The target is the bacterial immunity protein Imm1: MSQPWVILTRRYGGDTRSPSVAQLAEAVAELYHEILPGMTENDYAEHGAASLCHGFDDGPMYVLEVDRLREVTWEEWGDQDYEQELAPPRRMREVTEDQALRLWSWLAEGQIDRVRSLPWE

The starting binder is a nanobody: QVQLVESGGGLVQAGGSLRLSCAASGNTFSRYRRGWYRQTPGSQRELVATIYIGPNGTAGNTNYVDSVKGRFTISGDNAKNTVYLQMSSLKPEDTAVYYCNLHAIDKGSGERYYYWGQGTQVTVSS

Predicted starting complex, target first:
């Protein structure tokens, strides 16, 4: 039986294994509230997302990417190395800070079926 | 550094067809999505189509916005580091600047990187 693992990767790098709810909240707040003077649309487009992975050794990996434009992308992978997509990525737009944290919390807890069944676009 | 160059835009009559190309150079990532987005003045870029490219250059799943399903096709030529958007049954509302994109995933860290082209204008006249 493969062991589950959870890793948070923030938008400028840095991995946090088994992140706490507080660490998840910090990462969402950073995405949603950090505003740098003079940043352009292209600047946001280049450095604008963080991701949470819930994976299994030698098994599937599930990813929620959250970006600064308040879009969330759901990804299902057949491996830990991003080699095989199990399905096309699904998107949700206009996601609030509280909703993004809830999504990441559900994924961190391993509630895969709950996340998969949401009304993705 | 990844650089993307779009080509193939232009003026076309409604109902016509156009093929956009996007050549990539400097890409060292082995896991990435290639995509086309479009933008009209005053709006955010809208996703049009994406295709996943795996570590052996194998094309994976494609994804399309509903308004172009059945009319547009994204495809890749991995040997040329190029993706295409075949657009048919074009409508005036498809008029926009079309940008290609490379969304890379670092295998080790899971970190995400986005690269954008400069854009190519597509104008569909009635």
């Amino acid at each position: 039986m493969s062991q589950p693992w959870v890793i948070l990767t923030r938008r400028y790098g840095g991995d946090t294994r088994s992140p706490s709810v507080a660490q998840l909240a910090e990462a969402v707040a950073e995405l949603y509230h950090e505003i740098l003077p003079g940043m352009t649309e292209n600047d946001y487009a280049e450095h604008g997302a963080a991701s949470l992975c819930h994976g299994f050794d030698d098994g599937p990996m599930y990813v929620l990417e959250v970006d600064r434009l308040r879009e969330v992308t759901w990804e299902e992978w057949g491996d830990q190395d991003y080699e095989q997509e199990l399905a096309p990525p699904r998107r949700m737009r206009e996601v609030t800070e509280d909703q993004a944290l809830r999504l990441w919390s559900w994924l961190a807890e391993g509630q895969i079926d709950r996340v998969r069944s949401l009304p993705w676009e | 550094q990844v650089q993307l160059v779009e080509s193939g835009g232009g003026l076309v009559q409604a109902g016509g067809s156009l093929r956009l190309s996007c050549a990539a150079s400097g890409n060292t990532f082995s896991r990435y999505r290639r995509g086309w987005y479009r933008q009209t003045p005053g709006s955010q870029r809208e996703l049009v189509a994406t295709i996943y490219i795996g570590p052996n250059g194998t094309a994976g799943n494609t994804n399309y916005v509903d308004s172009v399903k059945g009319r547009f096709t994204i495809s890749g030529d991995n040997a040329k580091n190029t993706v295409y958007l075949q657009m048919s049954s074009l409508k005036p509302e498809d008029t926009a600047v079309y940008y290609c994109n490379l969304h890379a995933i670092d295998k080790g860290s899971g970190e995400r990187y986005y690269y954008w082209g400069q854009g190519t204008q597509v104008t569909v006249s009635s």

The site on Imm1 spans several strands and the adjoining loops and helix. It is rich in acidic residues, including Asp15, Glu65, Glu75, Glu83 and Glu85, with Trp77 and Tyr82 offering aromatic surfaces. Residues are numbered sequentially along each chain, not by an antibody scheme. Nobody has measured binding here: every structure and outcome comes from a computational prediction. Each candidate is built on and compared with the working design, the best so far.

What happens with Gly54Ala in the binder's CDR2 loop and Tyr114Met in CDR3? The candidate ranks far worse. Gly54 has no steady contact, while Tyr114 rests against the target's Ala49 and hydrogen-bonds to its Glu65. Methionine lacks the hydroxyl for that bond, but with no reliable model of the new complex, the contacts cannot establish the cause.

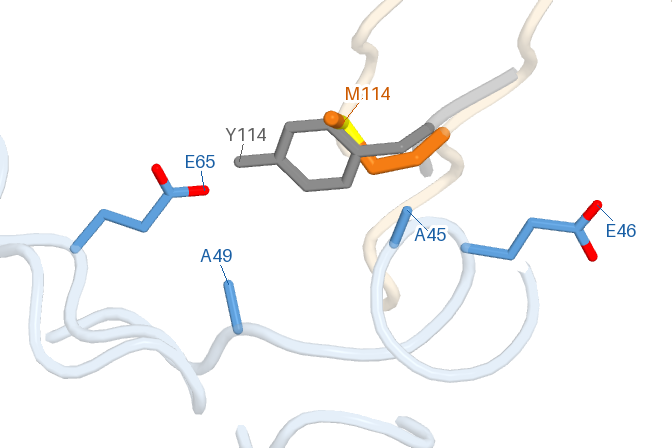
Tyr114Met, overlaid on the earlier pose near target Ala49 and Glu65, with the old side chain gray, the new one orange and target residues blue. Only one of the repeated predictions is pictured each time, with dashes for its possible hydrogen bonds; a bond that most other predictions lack is treated as absent in the text.

How about Arg112Leu with Tyr114Lys, both in CDR3? Computed binding goes down sharply, and the binder cannot be placed with confidence. Arg112 forms salt bridges with the target's Glu65 and Glu75, which uncharged leucine cannot do. A positive charge at 114 apparently does not compensate, and that swap may carry its own cost.

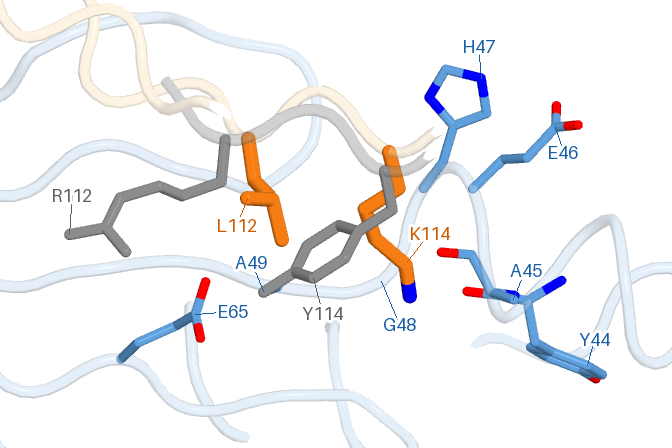
Arg112Leu and Tyr114Lys, overlaid on the earlier pose near target Glu46, Ala49 and Glu65.

What if CDR3 takes Asp106Ala and Arg112Lys? This candidate is predicted to bind much more weakly, in an uncertain orientation. Lysine keeps the charge, but may not span the target's Glu65 and Glu75 as arginine's broad guanidinium group does. Asp106 has no steady target contact, though it could help shape the loop.

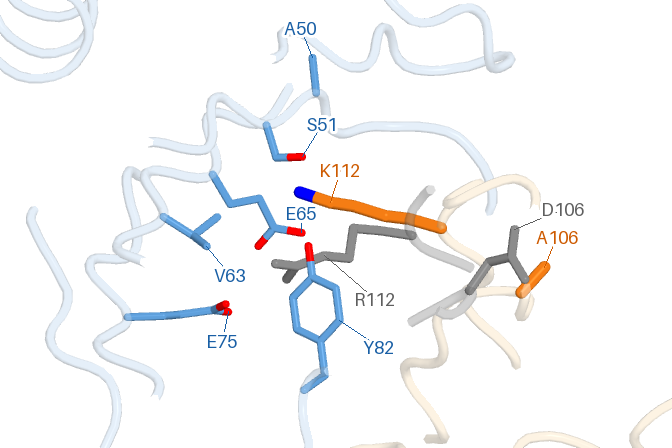
Arg112Lys and Asp106Ala, overlaid on the earlier pose near target Glu65, Glu75 and Tyr82.

Where does Arg33Tyr in CDR1 lead when paired with Arg112Ala? The pair is predicted to destabilize the complex greatly, leaving no dependable structure. Arg33 ordinarily bridges to the target's Glu75 and Glu85 and touches its Pro89. Removing both arginines probably leaves a cluster of target glutamates without countercharges.

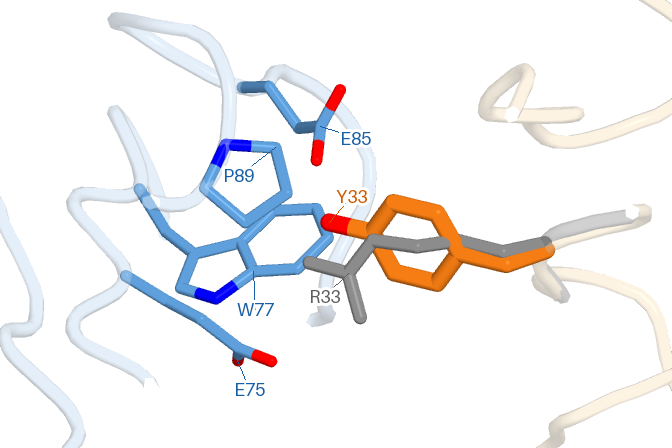
Arg33Tyr, overlaid on the earlier pose near target Glu75, Glu85 and Pro89.

What do Ile105Asn and Glu111Asp do in CDR3? They are predicted to be very harmful, and the new contacts are unresolved. Ile105 lies against the target's Trp77 and Tyr82, rings that may suit polar asparagine less well. Glu111 hydrogen-bonds to the backbone of target Gly13, which the shorter aspartate might not reach.

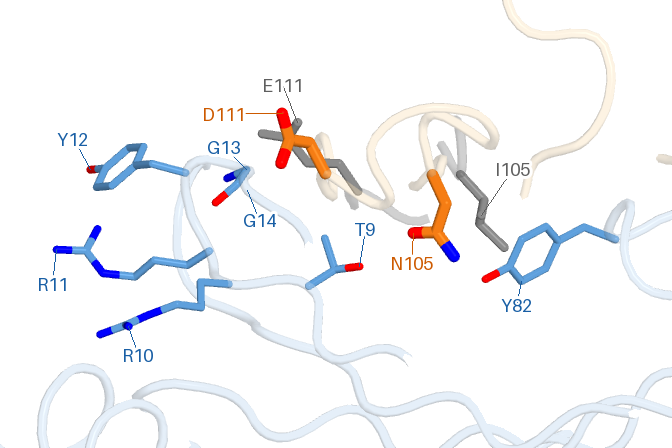
Ile105Asn and Glu111Asp, overlaid on the earlier pose near target Gly13 and Tyr82.

How does Arg33Phe fare alongside Lys107Arg in CDR3? The candidate ranks far worse, with no trustworthy placement. Lys107 touches the target's Asp81, and arginine preserves its charge. Phenylalanine cannot replace the salt bridges of Arg33, making that swap the likelier cause, although neither is tested alone.

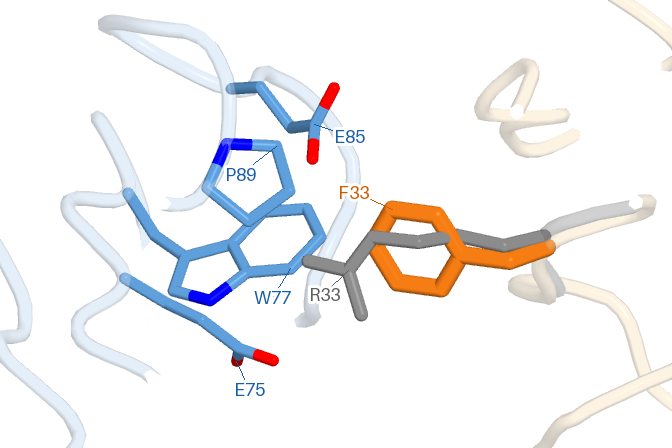
Arg33Phe, overlaid on the earlier pose near target Glu75, Trp77 and Glu85.

And Arg33Ile with Ser109Thr in CDR3? Computed binding again goes down steeply, and the geometry is uncertain. Ser109 only grazes the target's Thr9 and Asp15, whereas Arg33 pairs with its glutamates. Tyrosine, phenylalanine and isoleucine all remove the charge at 33, which suggests that charge matters, though each comes with another swap.

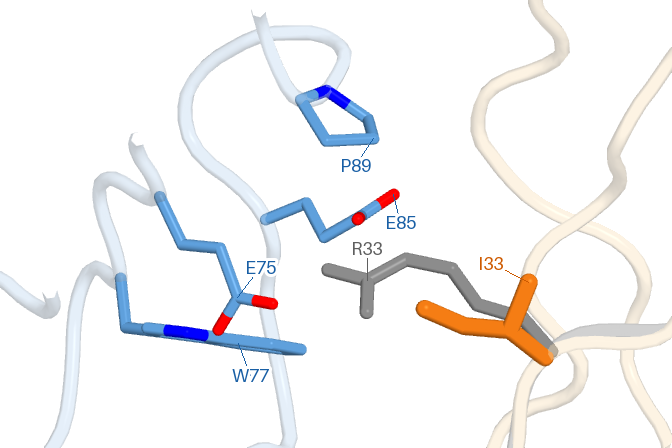
Arg33Ile, overlaid on the earlier pose near target Glu75, Glu85 and Pro89.

What follows from Gly110Val and Glu111Tyr in CDR3? The candidate is predicted to bind far more weakly. Gly110 brushes the target's Thr9, Ser51 and Tyr82, and Glu111 meets its Gly13. Branched valine might restrict the loop, or the tyrosine ring might fit poorly, but the modelled complex is too uncertain to tell.

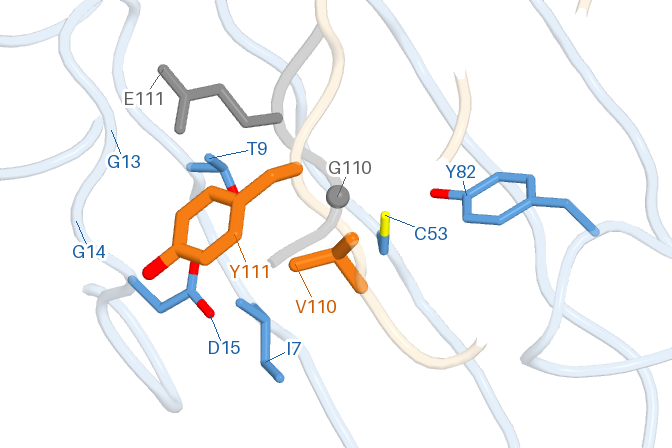
Glu111Tyr and Gly110Val near target Thr9, Gly13 and Tyr82.

What about Gly54Ala with Gly110Arg? This candidate ranks better and becomes the working design. Position 54 still has no steady contact, but Arg110 settles against the target's Thr9, which glycine hardly reaches. Meanwhile, binder Ile105 loses its contact with target Trp77. A long, positive side chain on this acidic surface plausibly explains the gain, though alanine may contribute.

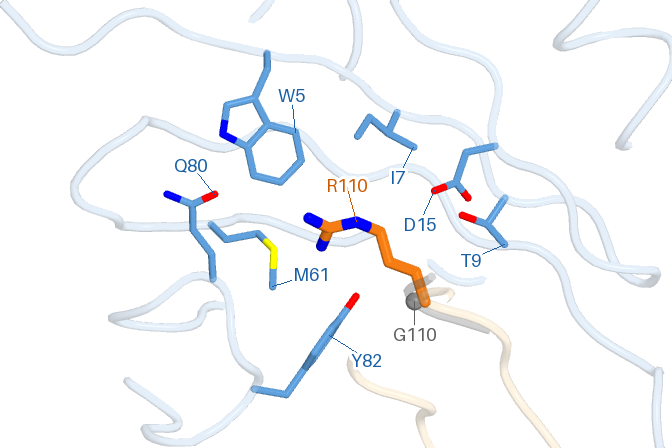
Gly110Arg near target Ile7, Thr9 and Asp15.

Which way do Pro55Asn in CDR2 and Glu111Ile move things? Computed binding goes up, and both swaps are carried forward. Pro55 touches the target's Glu83, while Asn55 has no steady partner at this stage. Ile111 lies against target Gly13, as glutamate does before the swap. Elsewhere, binder Arg31 and Tyr114 gain packing on target Glu83 and Gly48 respectively, and binder Arg33 loses packing on target Glu75 and Pro89. These contacts offer no clear explanation, but shedding a negative charge near an acidic target may help.

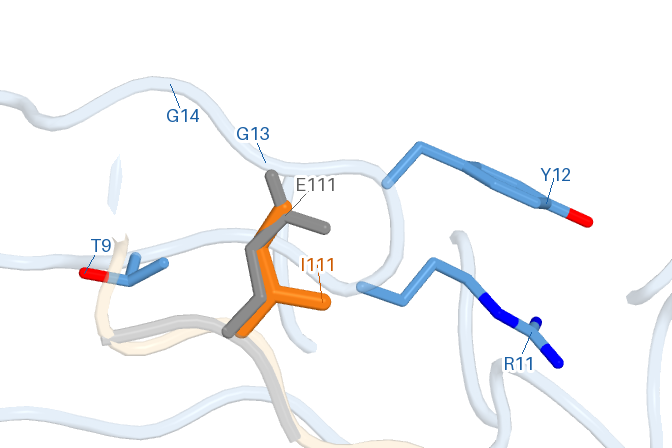
Glu111Ile near target Tyr12 and Gly13.

What is the effect of Ser109Leu with Arg110Gln? The pair is predicted to destabilize the complex severely, and no convincing pose emerges. In the working design, Arg110 now makes a salt bridge with the target's Asp15 as well as touching its Thr9. Neutral glutamine cannot keep that bridge, and leucine may crowd a spot that Ser109 only skims.

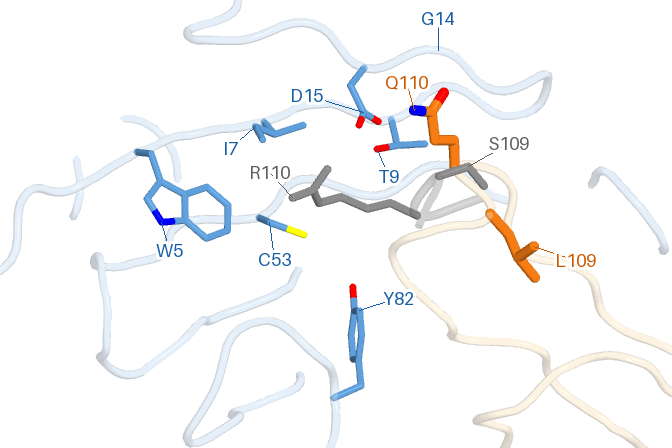
Arg110Gln and Ser109Leu near target Thr9 and Asp15.

What if Ser109Leu comes with Tyr113Asp, also in CDR3? The candidate ranks far worse, and its contacts cannot be read reliably. Tyr113 leans on the target's His47, so aspartate removes a contacting ring while adding negative charge. That may be costly, but Ser109Leu is shared with the previous candidate and could account for both results.

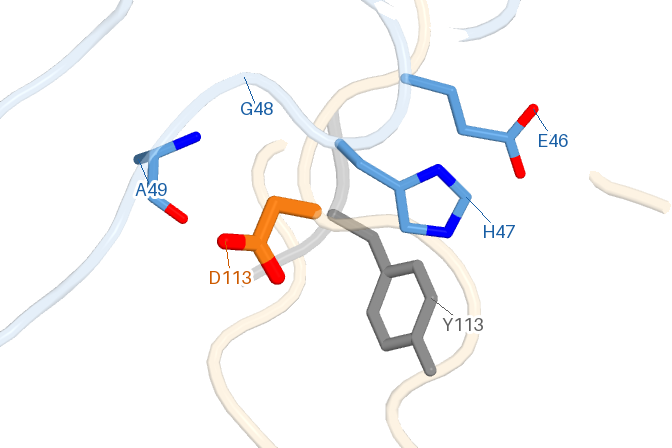
Tyr113Asp, overlaid on the earlier pose near target Glu46 and His47.

How does the binder respond to Arg31Tyr in CDR1 and Arg110Gly? It is predicted to bind much more weakly. Arg31 forms a salt bridge with the target's Glu83 and hydrogen-bonds to the backbone of its Asp81 and Tyr82, whereas Tyr31 holds no steady contact. Gly110 gives up the bridge to target Asp15 and only brushes target Thr9 and Ser51. A new salt bridge from binder Lys107 to target Glu83 seems too little to offset these losses.

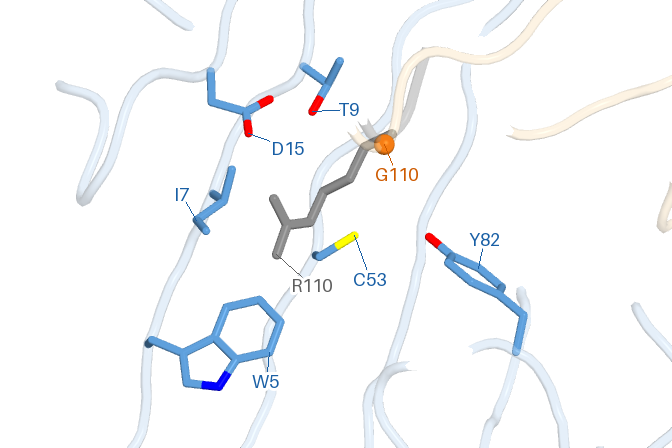
Arg110Gly near target Ile7, Thr9 and Asp15.

What comes of Arg110Leu with Ile111Ser? These swaps are predicted to be strongly harmful, with the binder's position left in doubt. Leucine offers bulk but no charge for the target's Asp15, and serine has less surface than isoleucine to lay against its Gly13. Either loss could matter.

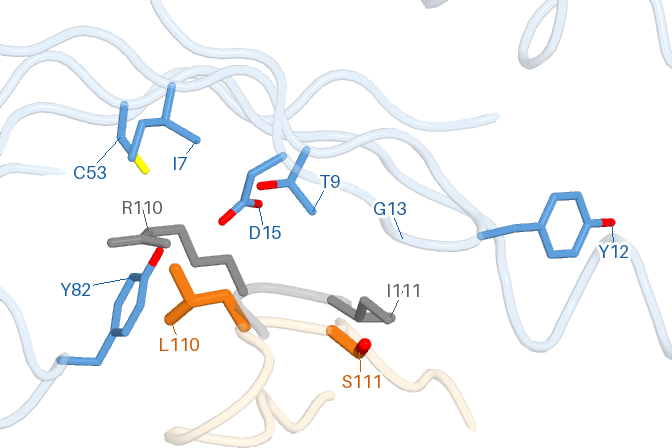
Arg110Leu and Ile111Ser, overlaid on the earlier pose near target Thr9, Gly13 and Asp15.

How do Ile53Tyr in CDR2 and Tyr114Met play out? The candidate is predicted to bind more tightly and becomes the working design. Neither residue at 53 makes steady contact. Met114 keeps a backbone-to-backbone hydrogen bond with the target's Glu46, but loses tyrosine's hydrogen bond to target Glu65 and its packing on target Glu46, Gly48 and Ala49. Binder Ile105 regains target Trp77 and binder Lys107 meets target Tyr82, while binder Arg31 loses packing on target Glu83. The benefit may therefore be indirect, through a resettling of the loops.

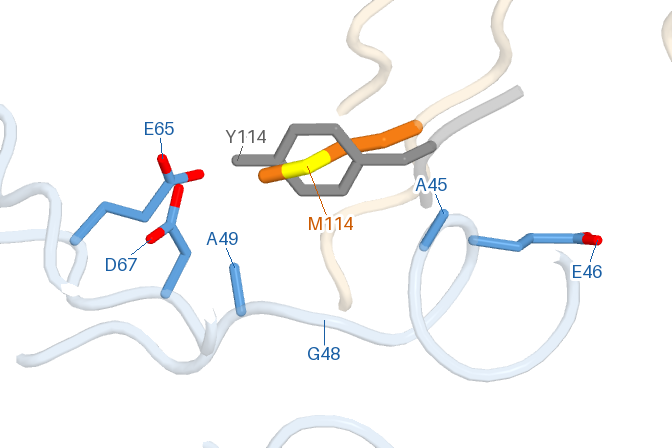
Tyr114Met near target Glu46, Ala49 and Glu65.

This candidate is the best overall and ranks far better than the start. It carries Ile53Tyr, Gly54Ala, Pro55Asn, Gly110Arg, Glu111Ile and Tyr114Met: QVQLVESGGGLVQAGGSLRLSCAASGNTFSRYRRGWYRQTPGSQRELVATIYYANNGTAGNTNYVDSVKGRFTISGDNAKNTVYLQMSSLKPEDTAVYYCNLHAIDKGSRIRYMYWGQGTQVTVSS

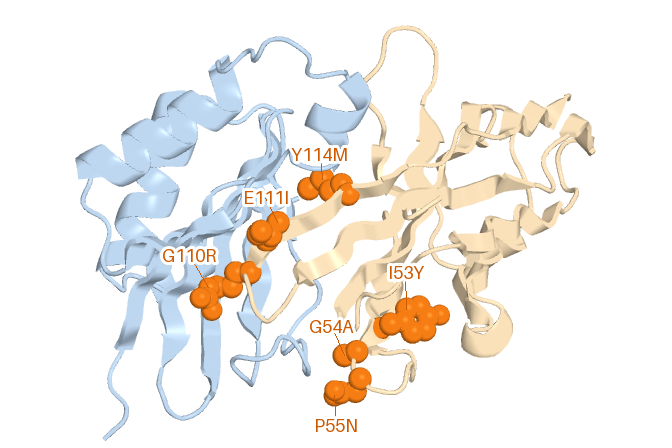
The final complex, with Imm1 pale blue, the binder pale orange and side chains that differ from the start as orange spheres.

The final interface is modelled with confidence. Notice that it includes Gly54Ala and Tyr114Met, the very pair that ranks far worse on the starting design. A swap's predicted effect depends on the sequence around it, and since every candidate changes two residues, individual roles remain inferences.

So what does Imm1 want from a binder? The predictions favor arginines facing its acidic residues: binder Arg31 for target Glu83 and the nearby backbone, Arg33 for target Glu75 and Glu85, Arg110 for target Asp15, and Arg112 for target Glu65 and Glu75. Aromatic or nonpolar side chains supply packing, with binder Tyr52 and Ile105 on target Trp77, Ile111 on target Tyr12 and Gly13, and Tyr113 on target His47. Polar groups complete the final model, as binder Asn55, His103 and the backbone at 114 hydrogen-bond to target Glu83, Glu65 and Glu46 respectively. The predictions argue against replacing those arginines, even with lysine at 112, and suggest caution with leucine at binder position 109 or small polar side chains at 105, 111 and 113.